The target was the Staphylococcus aureus HTH-type transcriptional regulator Rot: MHKLAHTSFGIVGMFVNTCIVAKYVIINWEMFSMKKVNNDTVFGILQLETLLGDINSIFSEIESEYKMSREEILILLTLWQKGSMTLKEMDRFVEVKPYKRTRTYNNLVELEWIYKERPVDDERTVIIHFNEKLQQEKVELLNFISDAIASRATAMQNSLNAIIAV

The starting binder was a 120-residue nanobody (VHH): QVQLQESGGGLVQPGGSLRLSCAASGSTLSIFEPGWYRQTPGNQRELVATITSKGRINYADSLKGRFTISRENAENTVYLQMNSLKPEDTAIYYCKYLFEDGPRTVSSYWGQGTQVTVSS

Predicted complex (target, then binder):
Amino acid sequence: MHKLAHTSFGIVGMFVNTCIVAKYVIINWEMFSMKKVNNDTVFGILQLETLLGDINSIFSEIESEYKMSREEILILLTLWQKGSMTLKEMDRFVEVKPYKRTRTYNNLVELEWIYKERPVDDERTVIIHFNEKLQQEKVELLNFISDAIASRATAMQNSLNAIIAV
Amino acid sequence: QVQLQESGGGLVQPGGSLRLSCAASGSTLSIFEPGWYRQTPGNQRELVATITSKGRINYADSLKGRFTISRENAENTVYLQMNSLKPEDTAIYYCKYLFEDGPRTVSSYWGQGTQVTVSS
Repeated sequence: MHKLAHTSFGIVGMFVNTCIVAKYVIINWEMFSMKKVNNDTVFGILQLETLLGDINSIFSEIESEYKMSREEILILLTLWQKGSMTLKEMDRFVEVKPYKRTRTYNNLVELEWIYKERPVDDERTVIIHFNEKLQQEKVELLNFISDAIASRATAMQNSLNAIIAV
Repeated sequence: QVQLQESGGGLVQPGGSLRLSCAASGSTLSIFEPGWYRQTPGNQRELVATITSKGRINYADSLKGRFTISRENAENTVYLQMNSLKPEDTAIYYCKYLFEDGPRTVSSYWGQGTQVTVSS
């Protein structure tokens, strides 16, 4: 059984996991617990930034390969998890600054990832849908993301272990 | 202007069948994805079935095997065959049509609804 829970660590959940996995060679390290508040504590705190860097590098890799912003990627993931919704409803899940909101959704339309629905009896409502013609491309993107996470799994686990030990 | 007319609702005993129809008039050439939805009091409309122009069908999971959607292109009409009806199928049934309205954009229209009641 893998102690690396990289598939169970969503971005939202990584900071709430406080479980410390005991290591087989911990006998000498139990004596280190008597020396709290030292260089290991500062190192552990600094690992927050290292973990964030690894997370950001995952998104940077996706952004480069697929020519999408982080917000666009998150919008697609949210649509796949929760289904079609209005633009107003999507604002609850993915924050997009007002000055780039139109460009963000238009780029997803231009890439053919989504289409828009306009109810004729409510012109203020726009519903966004995943374009089902891109089902194979969706599978490829999800596999790409999984691979990007996997390539960083050990580093992220080490950072998380140091953070939890603080 | 597009008008949608549902018909075929009514009262039926448990285990019975009904066939709903929804005819579109006012002429739009490209029907993208017609479908059926239903609503019980106090709840939001829920998906029953949709069918694309290529014939791909999507059903709500709980209704697979009992309900069948079909379409008649010559008459711009979509049908919902409902078999083995249960009291929990009692609802107002709405048709919804999606029409192509530009690049990557559709417009949607709702019918006024038809009541289906399943009771002894």

The site centred on a Rot strand running from Tyr115 to Pro119. The nanobody's CDR3 lay alongside it, with Arg104, Val106 and Ser108 forming backbone hydrogen bonds to target Lys116, Arg118 and Val120. Binder Lys96 formed a salt bridge with target Glu117, binder Arg104 another with target Glu112, and Phe32 of CDR1 rested against target Tyr115. Residues are numbered sequentially along each chain, not by an antibody scheme. All structures and outcomes here were computed rather than measured, and real binding may differ.

L98Y+V106T+S108F made the modelled interaction much weaker than that of the starting design. All three original CDR3 residues had contacted target Glu117, and the mutant could not be placed reliably. Losing the Ser108 hydroxyl, or putting polar threonine against target Tyr115, may have contributed.

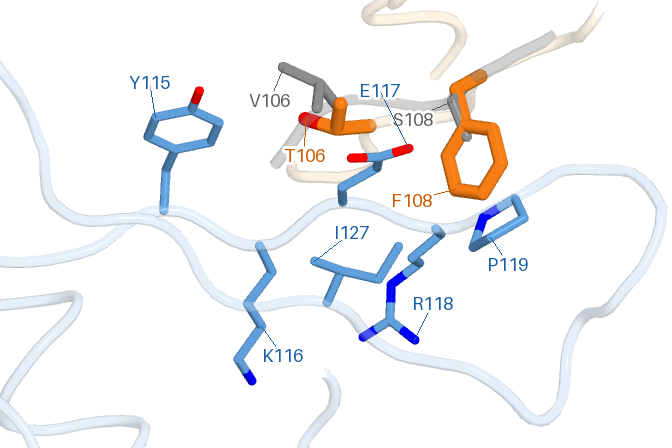
S108F and V106T overlaid on the earlier pose near target Tyr115 and Glu117, with old side chains gray, new ones orange and target residues blue. Dashes in these pictures mark polar contacts in a single prediction; only those that persist from model to model count as bonds in the text.

With R56N+T105I+S107G, the modelled interaction was also far weaker, and the binding geometry became uncertain. Arg56 in CDR2 and Ser107 in CDR3 had only grazed Rot, while binder Thr105 lay against target Arg118. Glycine may have loosened the paired stretch of CDR3, though its effect was not isolated.

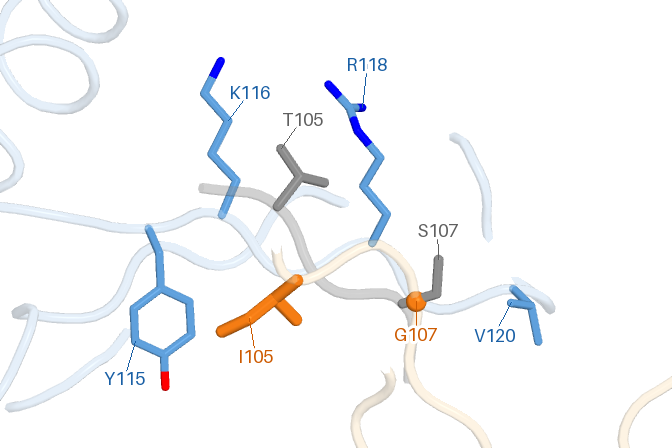
T105I and S107G overlaid on the earlier pose beside target Arg118 and Val120.

L98P+R104Y+Y109I greatly weakened the predicted interaction. It removed binder Arg104's charge from beside target Glu112 and changed the side chains covering target Glu117 and Val120. No dependable arrangement emerged, and proline, which lacks an amide hydrogen, could also have distorted the base of CDR3.

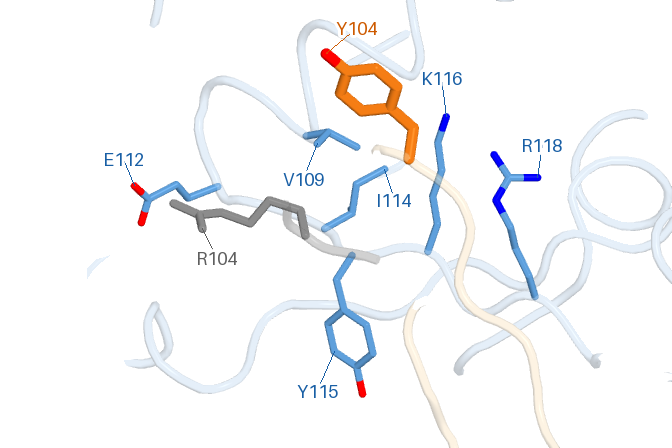
R104Y overlaid on the earlier pose near target Val109, Glu112 and Tyr115.

The K96L+L98V+S108L mutant had a much weaker modelled interaction and no well-defined position on Rot. Binder Lys96 and Ser108 had given target Glu117 a salt bridge and a hydrogen bond. Leucine can supply neither, which probably made the surroundings too nonpolar for a carboxylate.

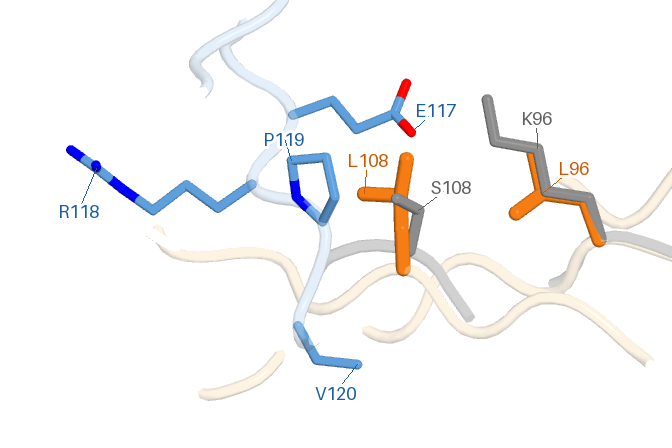
S108L and K96L overlaid on the earlier pose around target Glu117.

After L98H+R104I, the modelled interaction weakened sharply. Histidine put a polar ring where binder Leu98 had met target Glu117, and isoleucine could not reproduce the salt bridge to target Glu112. The predicted complex was too uncertain to show what either did instead.

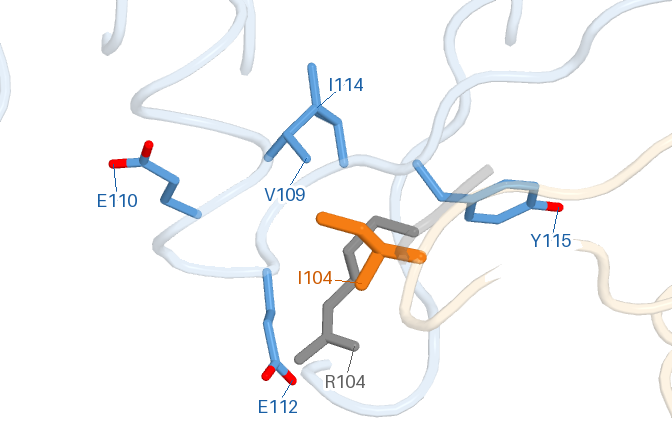
R104I with target Val109, Glu112 and Tyr115.

F32L+R104K+Y109E left the predicted interaction far weaker, with no trustworthy placement. Lysine preserved the charge at binder position 104, but the aromatic rings against target Tyr115 and Val120 were gone. Their loss, or that of arginine's broad guanidinium group, may have mattered.

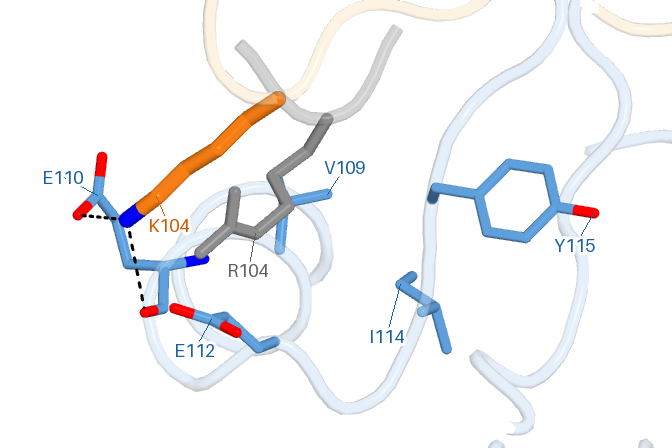
R104K near target Val109, Glu110 and Glu112.

A much weaker modelled interaction followed F32V+R56K+S108F. Valine offered less surface than binder Phe32 had presented to target Tyr115, and phenylalanine could not replace the serine hydrogen bond to target Glu117. Both were plausible causes, but the new contacts could not be established.

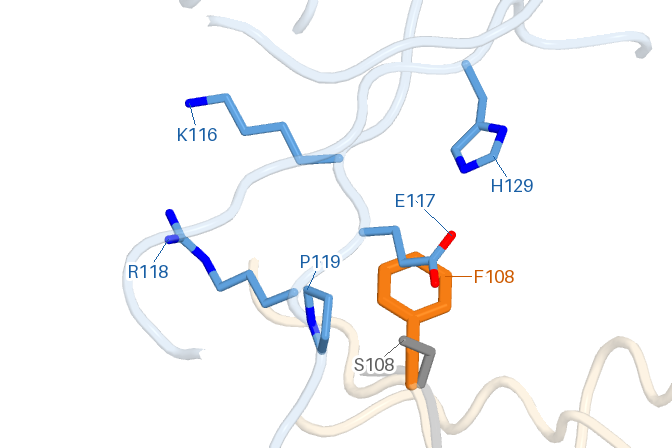
S108F overlaid on the earlier pose near target Glu117, Pro119 and His129.

For E33A+P103G+R104G, the predicted interaction was again far weaker and the orientation unresolved. Binder Glu33 had only brushed target Tyr115, and binder Pro103 had no consistent contact. Removing the Arg104 side chain sacrificed much more of the interface, and adjacent glycines may have left CDR3 too flexible.

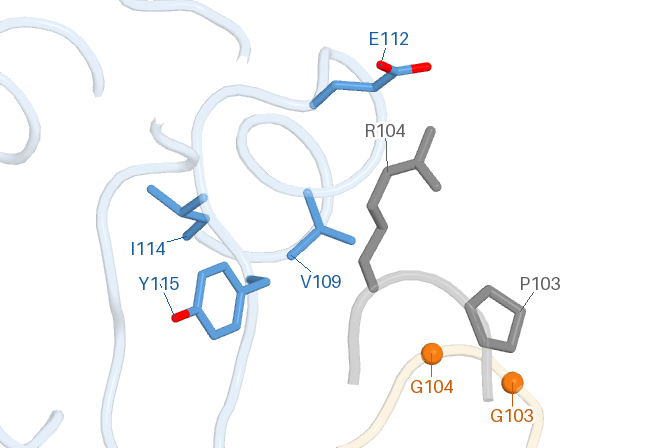
R104G and P103G overlaid on the earlier pose beside target Val109 and Glu112.

K96N+T105Q+S108W weakened the modelled interaction severely, leaving no reliable complex. Asparagine is neutral and shorter than lysine, and tryptophan is far bulkier than serine. Target Glu117 thus lost its charged partner and may also have been crowded.

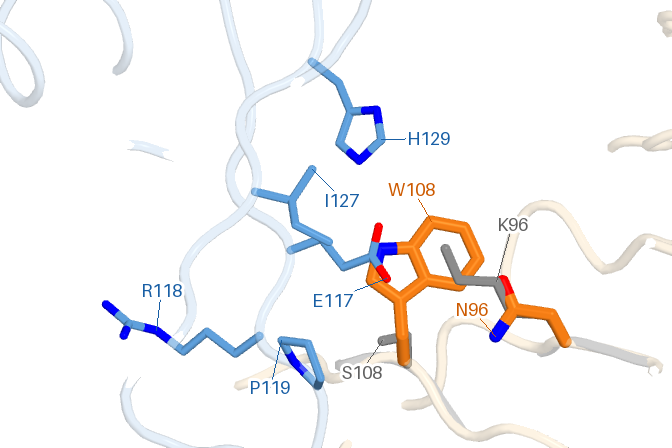
S108W and K96N overlaid on the earlier pose near target Glu117, Pro119 and Ile127.

S107I made the modelled interaction stronger. Binder Ser107 had only skimmed target Arg118 and Val120, whereas isoleucine settled against Val120. Matching two branched hydrocarbon side chains probably buried more nonpolar surface, and isoleucine also suits an extended backbone. This mutant became the current lead.

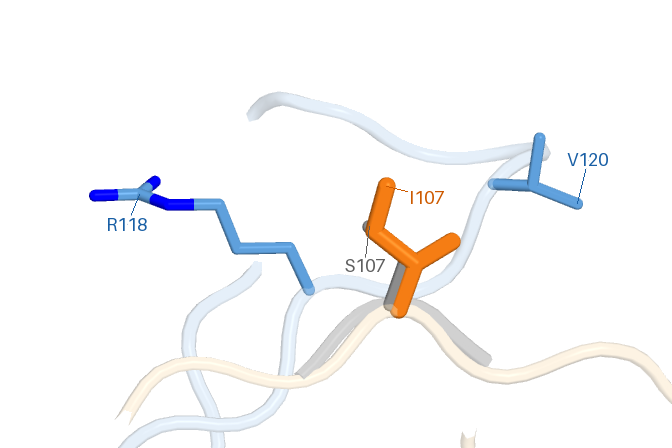
S107I beside target Arg118 and Val120.

Against that lead, K96L+V106L+Y109N gave a far weaker modelled interaction with no settled geometry. It removed the salt bridge to target Glu117, reshaped the side chain lying on target Tyr115, and took a ring away from target Val120. Any of these could have been responsible.

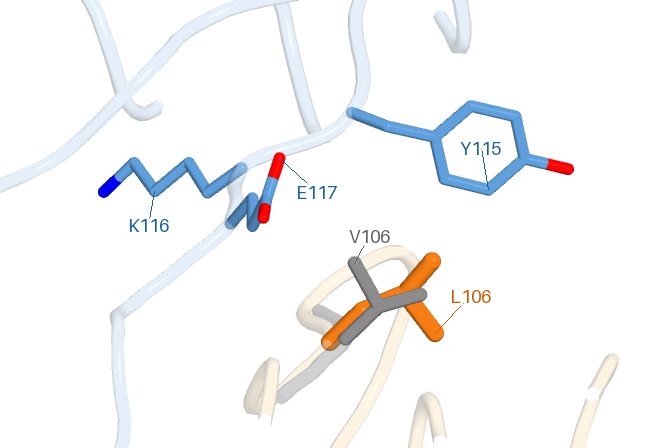
V106L with target Tyr115, Lys116 and Glu117.

The predicted interaction got weaker with R104D+T105Y. Binder Thr105 touched target Lys116 and Arg118 only lightly in the current lead, while binder Arg104 still paired with target Glu112. Aspartate may have been repelled by that glutamate, although the mutant's placement was uncertain.

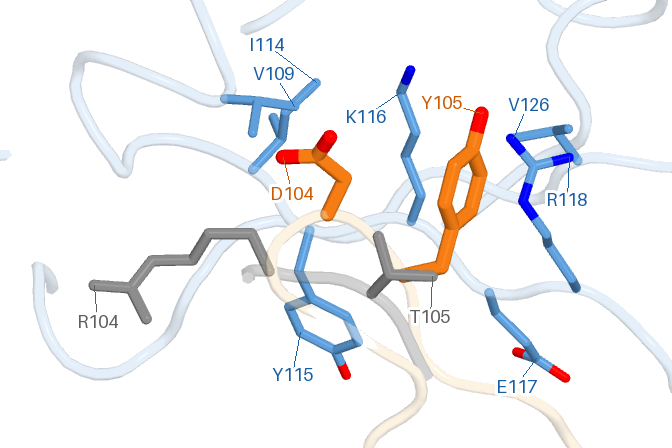
R104D and T105Y overlaid on the earlier pose near target Val109, Lys116 and Arg118.

T105Y alone weakened the modelled interaction. The tyrosine lay against target Lys116 and Arg118, which threonine had scarcely reached, so the contacts did not explain the decline.

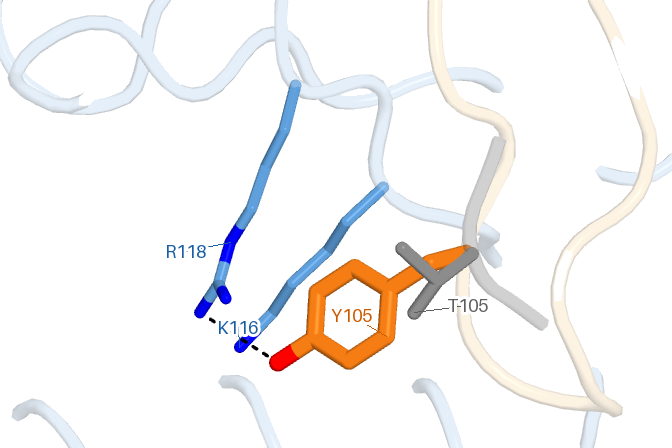
T105Y with target Lys116 and Arg118.

With S108D, the modelled interaction became much weaker, and the nanobody could no longer be positioned with confidence. Binder Ser108 had hydrogen-bonded to target Glu117, and aspartate probably set one negative charge against another. Here a change at position 108 was sufficient by itself to disrupt the predicted complex.

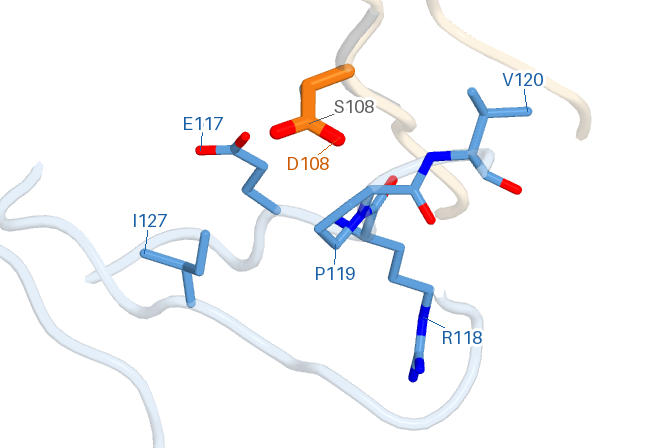
S108D overlaid on the earlier pose near target Glu117, Arg118 and Val120.

R104W+T105Y strengthened the modelled interaction. Binder Trp104 gave up the salt bridge to target Glu112 and rested on Asn106 and Val109 of a target helix. Binder Tyr105 contacted target Val126 as well as Lys116 and Arg118, and binder Leu98 gained contact with target Tyr115. Because T105Y alone had been unfavorable, tryptophan made the difference in this background, perhaps by covering the helix with its broad ring and letting the tyrosine sit better. R104W was not tested alone. Both mutations joined S107I in the current lead.

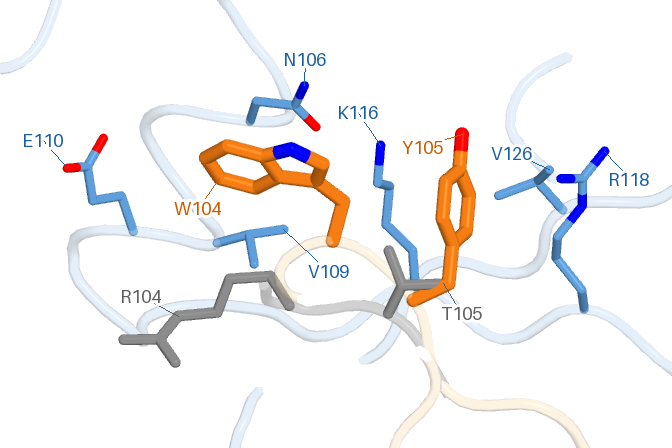
R104W and T105Y near target Asn106, Val109, Arg118 and Val126, with the old binder overlaid on the new pose.

Adding E33R+P34V+P103G produced a stronger predicted interaction. In the current lead, Glu33 of CDR1 had hydrogen-bonded to target Tyr115. Arginine kept that bond, lay against the ring and formed a salt bridge with target Glu132, while binder Tyr105 gained a hydrogen bond to target Arg118. The charge reversal was a plausible source of the gain. However, binder Val34 and Gly103, which made no persistent target contact, may have helped by relieving proline's backbone constraints. All three mutations were carried forward.

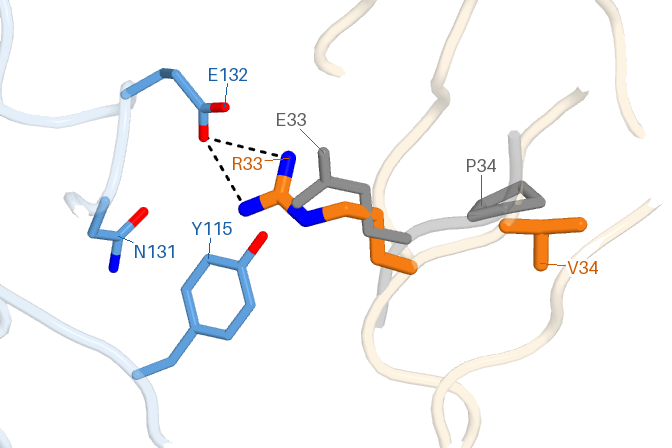
E33R and P34V with target Tyr115, Asn131 and Glu132.

R33K+R56M+K96R made the modelled interaction weaker, and the current lead was retained. Binder Lys33 still hydrogen-bonded to target Tyr115 but lost the ring contact and the salt bridge to target Glu132. Binder Met56 touched target Glu132 in addition to Lys133, and binder Arg96 preserved the salt bridge to target Glu117. The lost contacts suggested that lysine's shorter reach at position 33 was the problem, though no mutant isolated it.

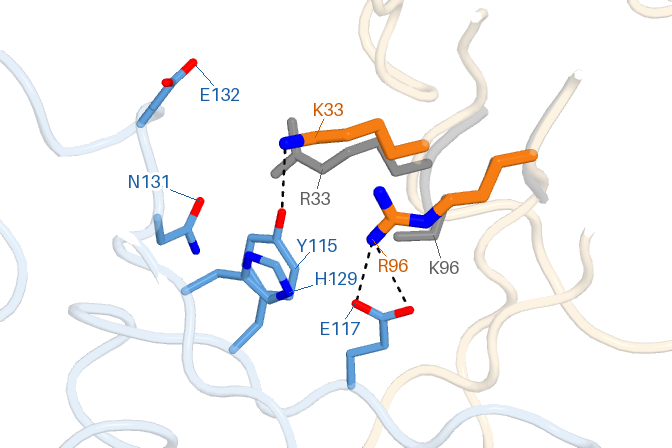
R33K and K96R near target Tyr115, Glu117 and Glu132.

The best design overall carried E33R+P34V+P103G+R104W+T105Y+S107I. Its interface was confidently predicted, and its modelled interaction was far stronger than at the start.

Its sequence was: QVQLQESGGGLVQPGGSLRLSCAASGSTLSIFRVGWYRQTPGNQRELVATITSKGRINYADSLKGRFTISRENAENTVYLQMNSLKPEDTAIYYCKYLFEDGGWYVISYWGQGTQVTVSS

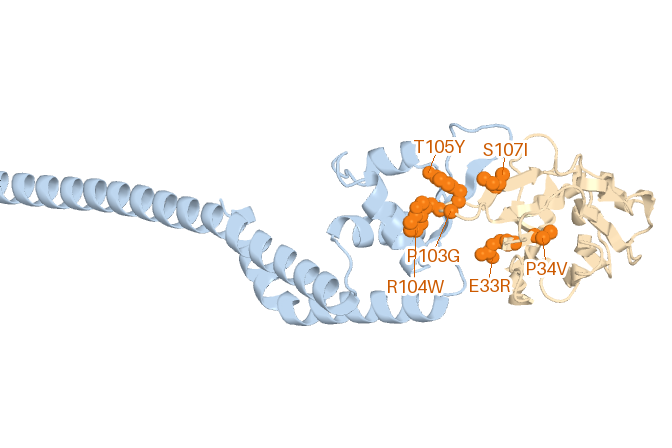
The whole final complex, with Rot pale blue, the nanobody pale orange and side chains that differ from the start as orange spheres.

The predictions favored a CDR3 that paired with the Rot strand through the backbone of binder Val106 and Ser108. Around target Glu117, they favored a positive charge at binder position 96, aliphatic side chains at 98 and 106, and a small hydrogen-bond donor at 108. Larger side chains flanked this core: binder Trp104 on target Asn106, Val109 and Glu110; binder Tyr105 on target Lys116, Arg118 and Val126; and binder Ile107 and Tyr109 on target Val120. In CDR1, aromatic Phe32 and long, positive Arg33 covered target Tyr115, with the arginine also reaching target Glu132.

The predictions disfavored aspartate at binder position 108, and tyrosine at 105 without tryptophan at 104. Bulky residues at 108 and neutral ones at 96 also appeared best avoided, although they were tested only in combinations. Overall, the favored binder kept the polar partners of target Glu117 and added well-matched contacts around them.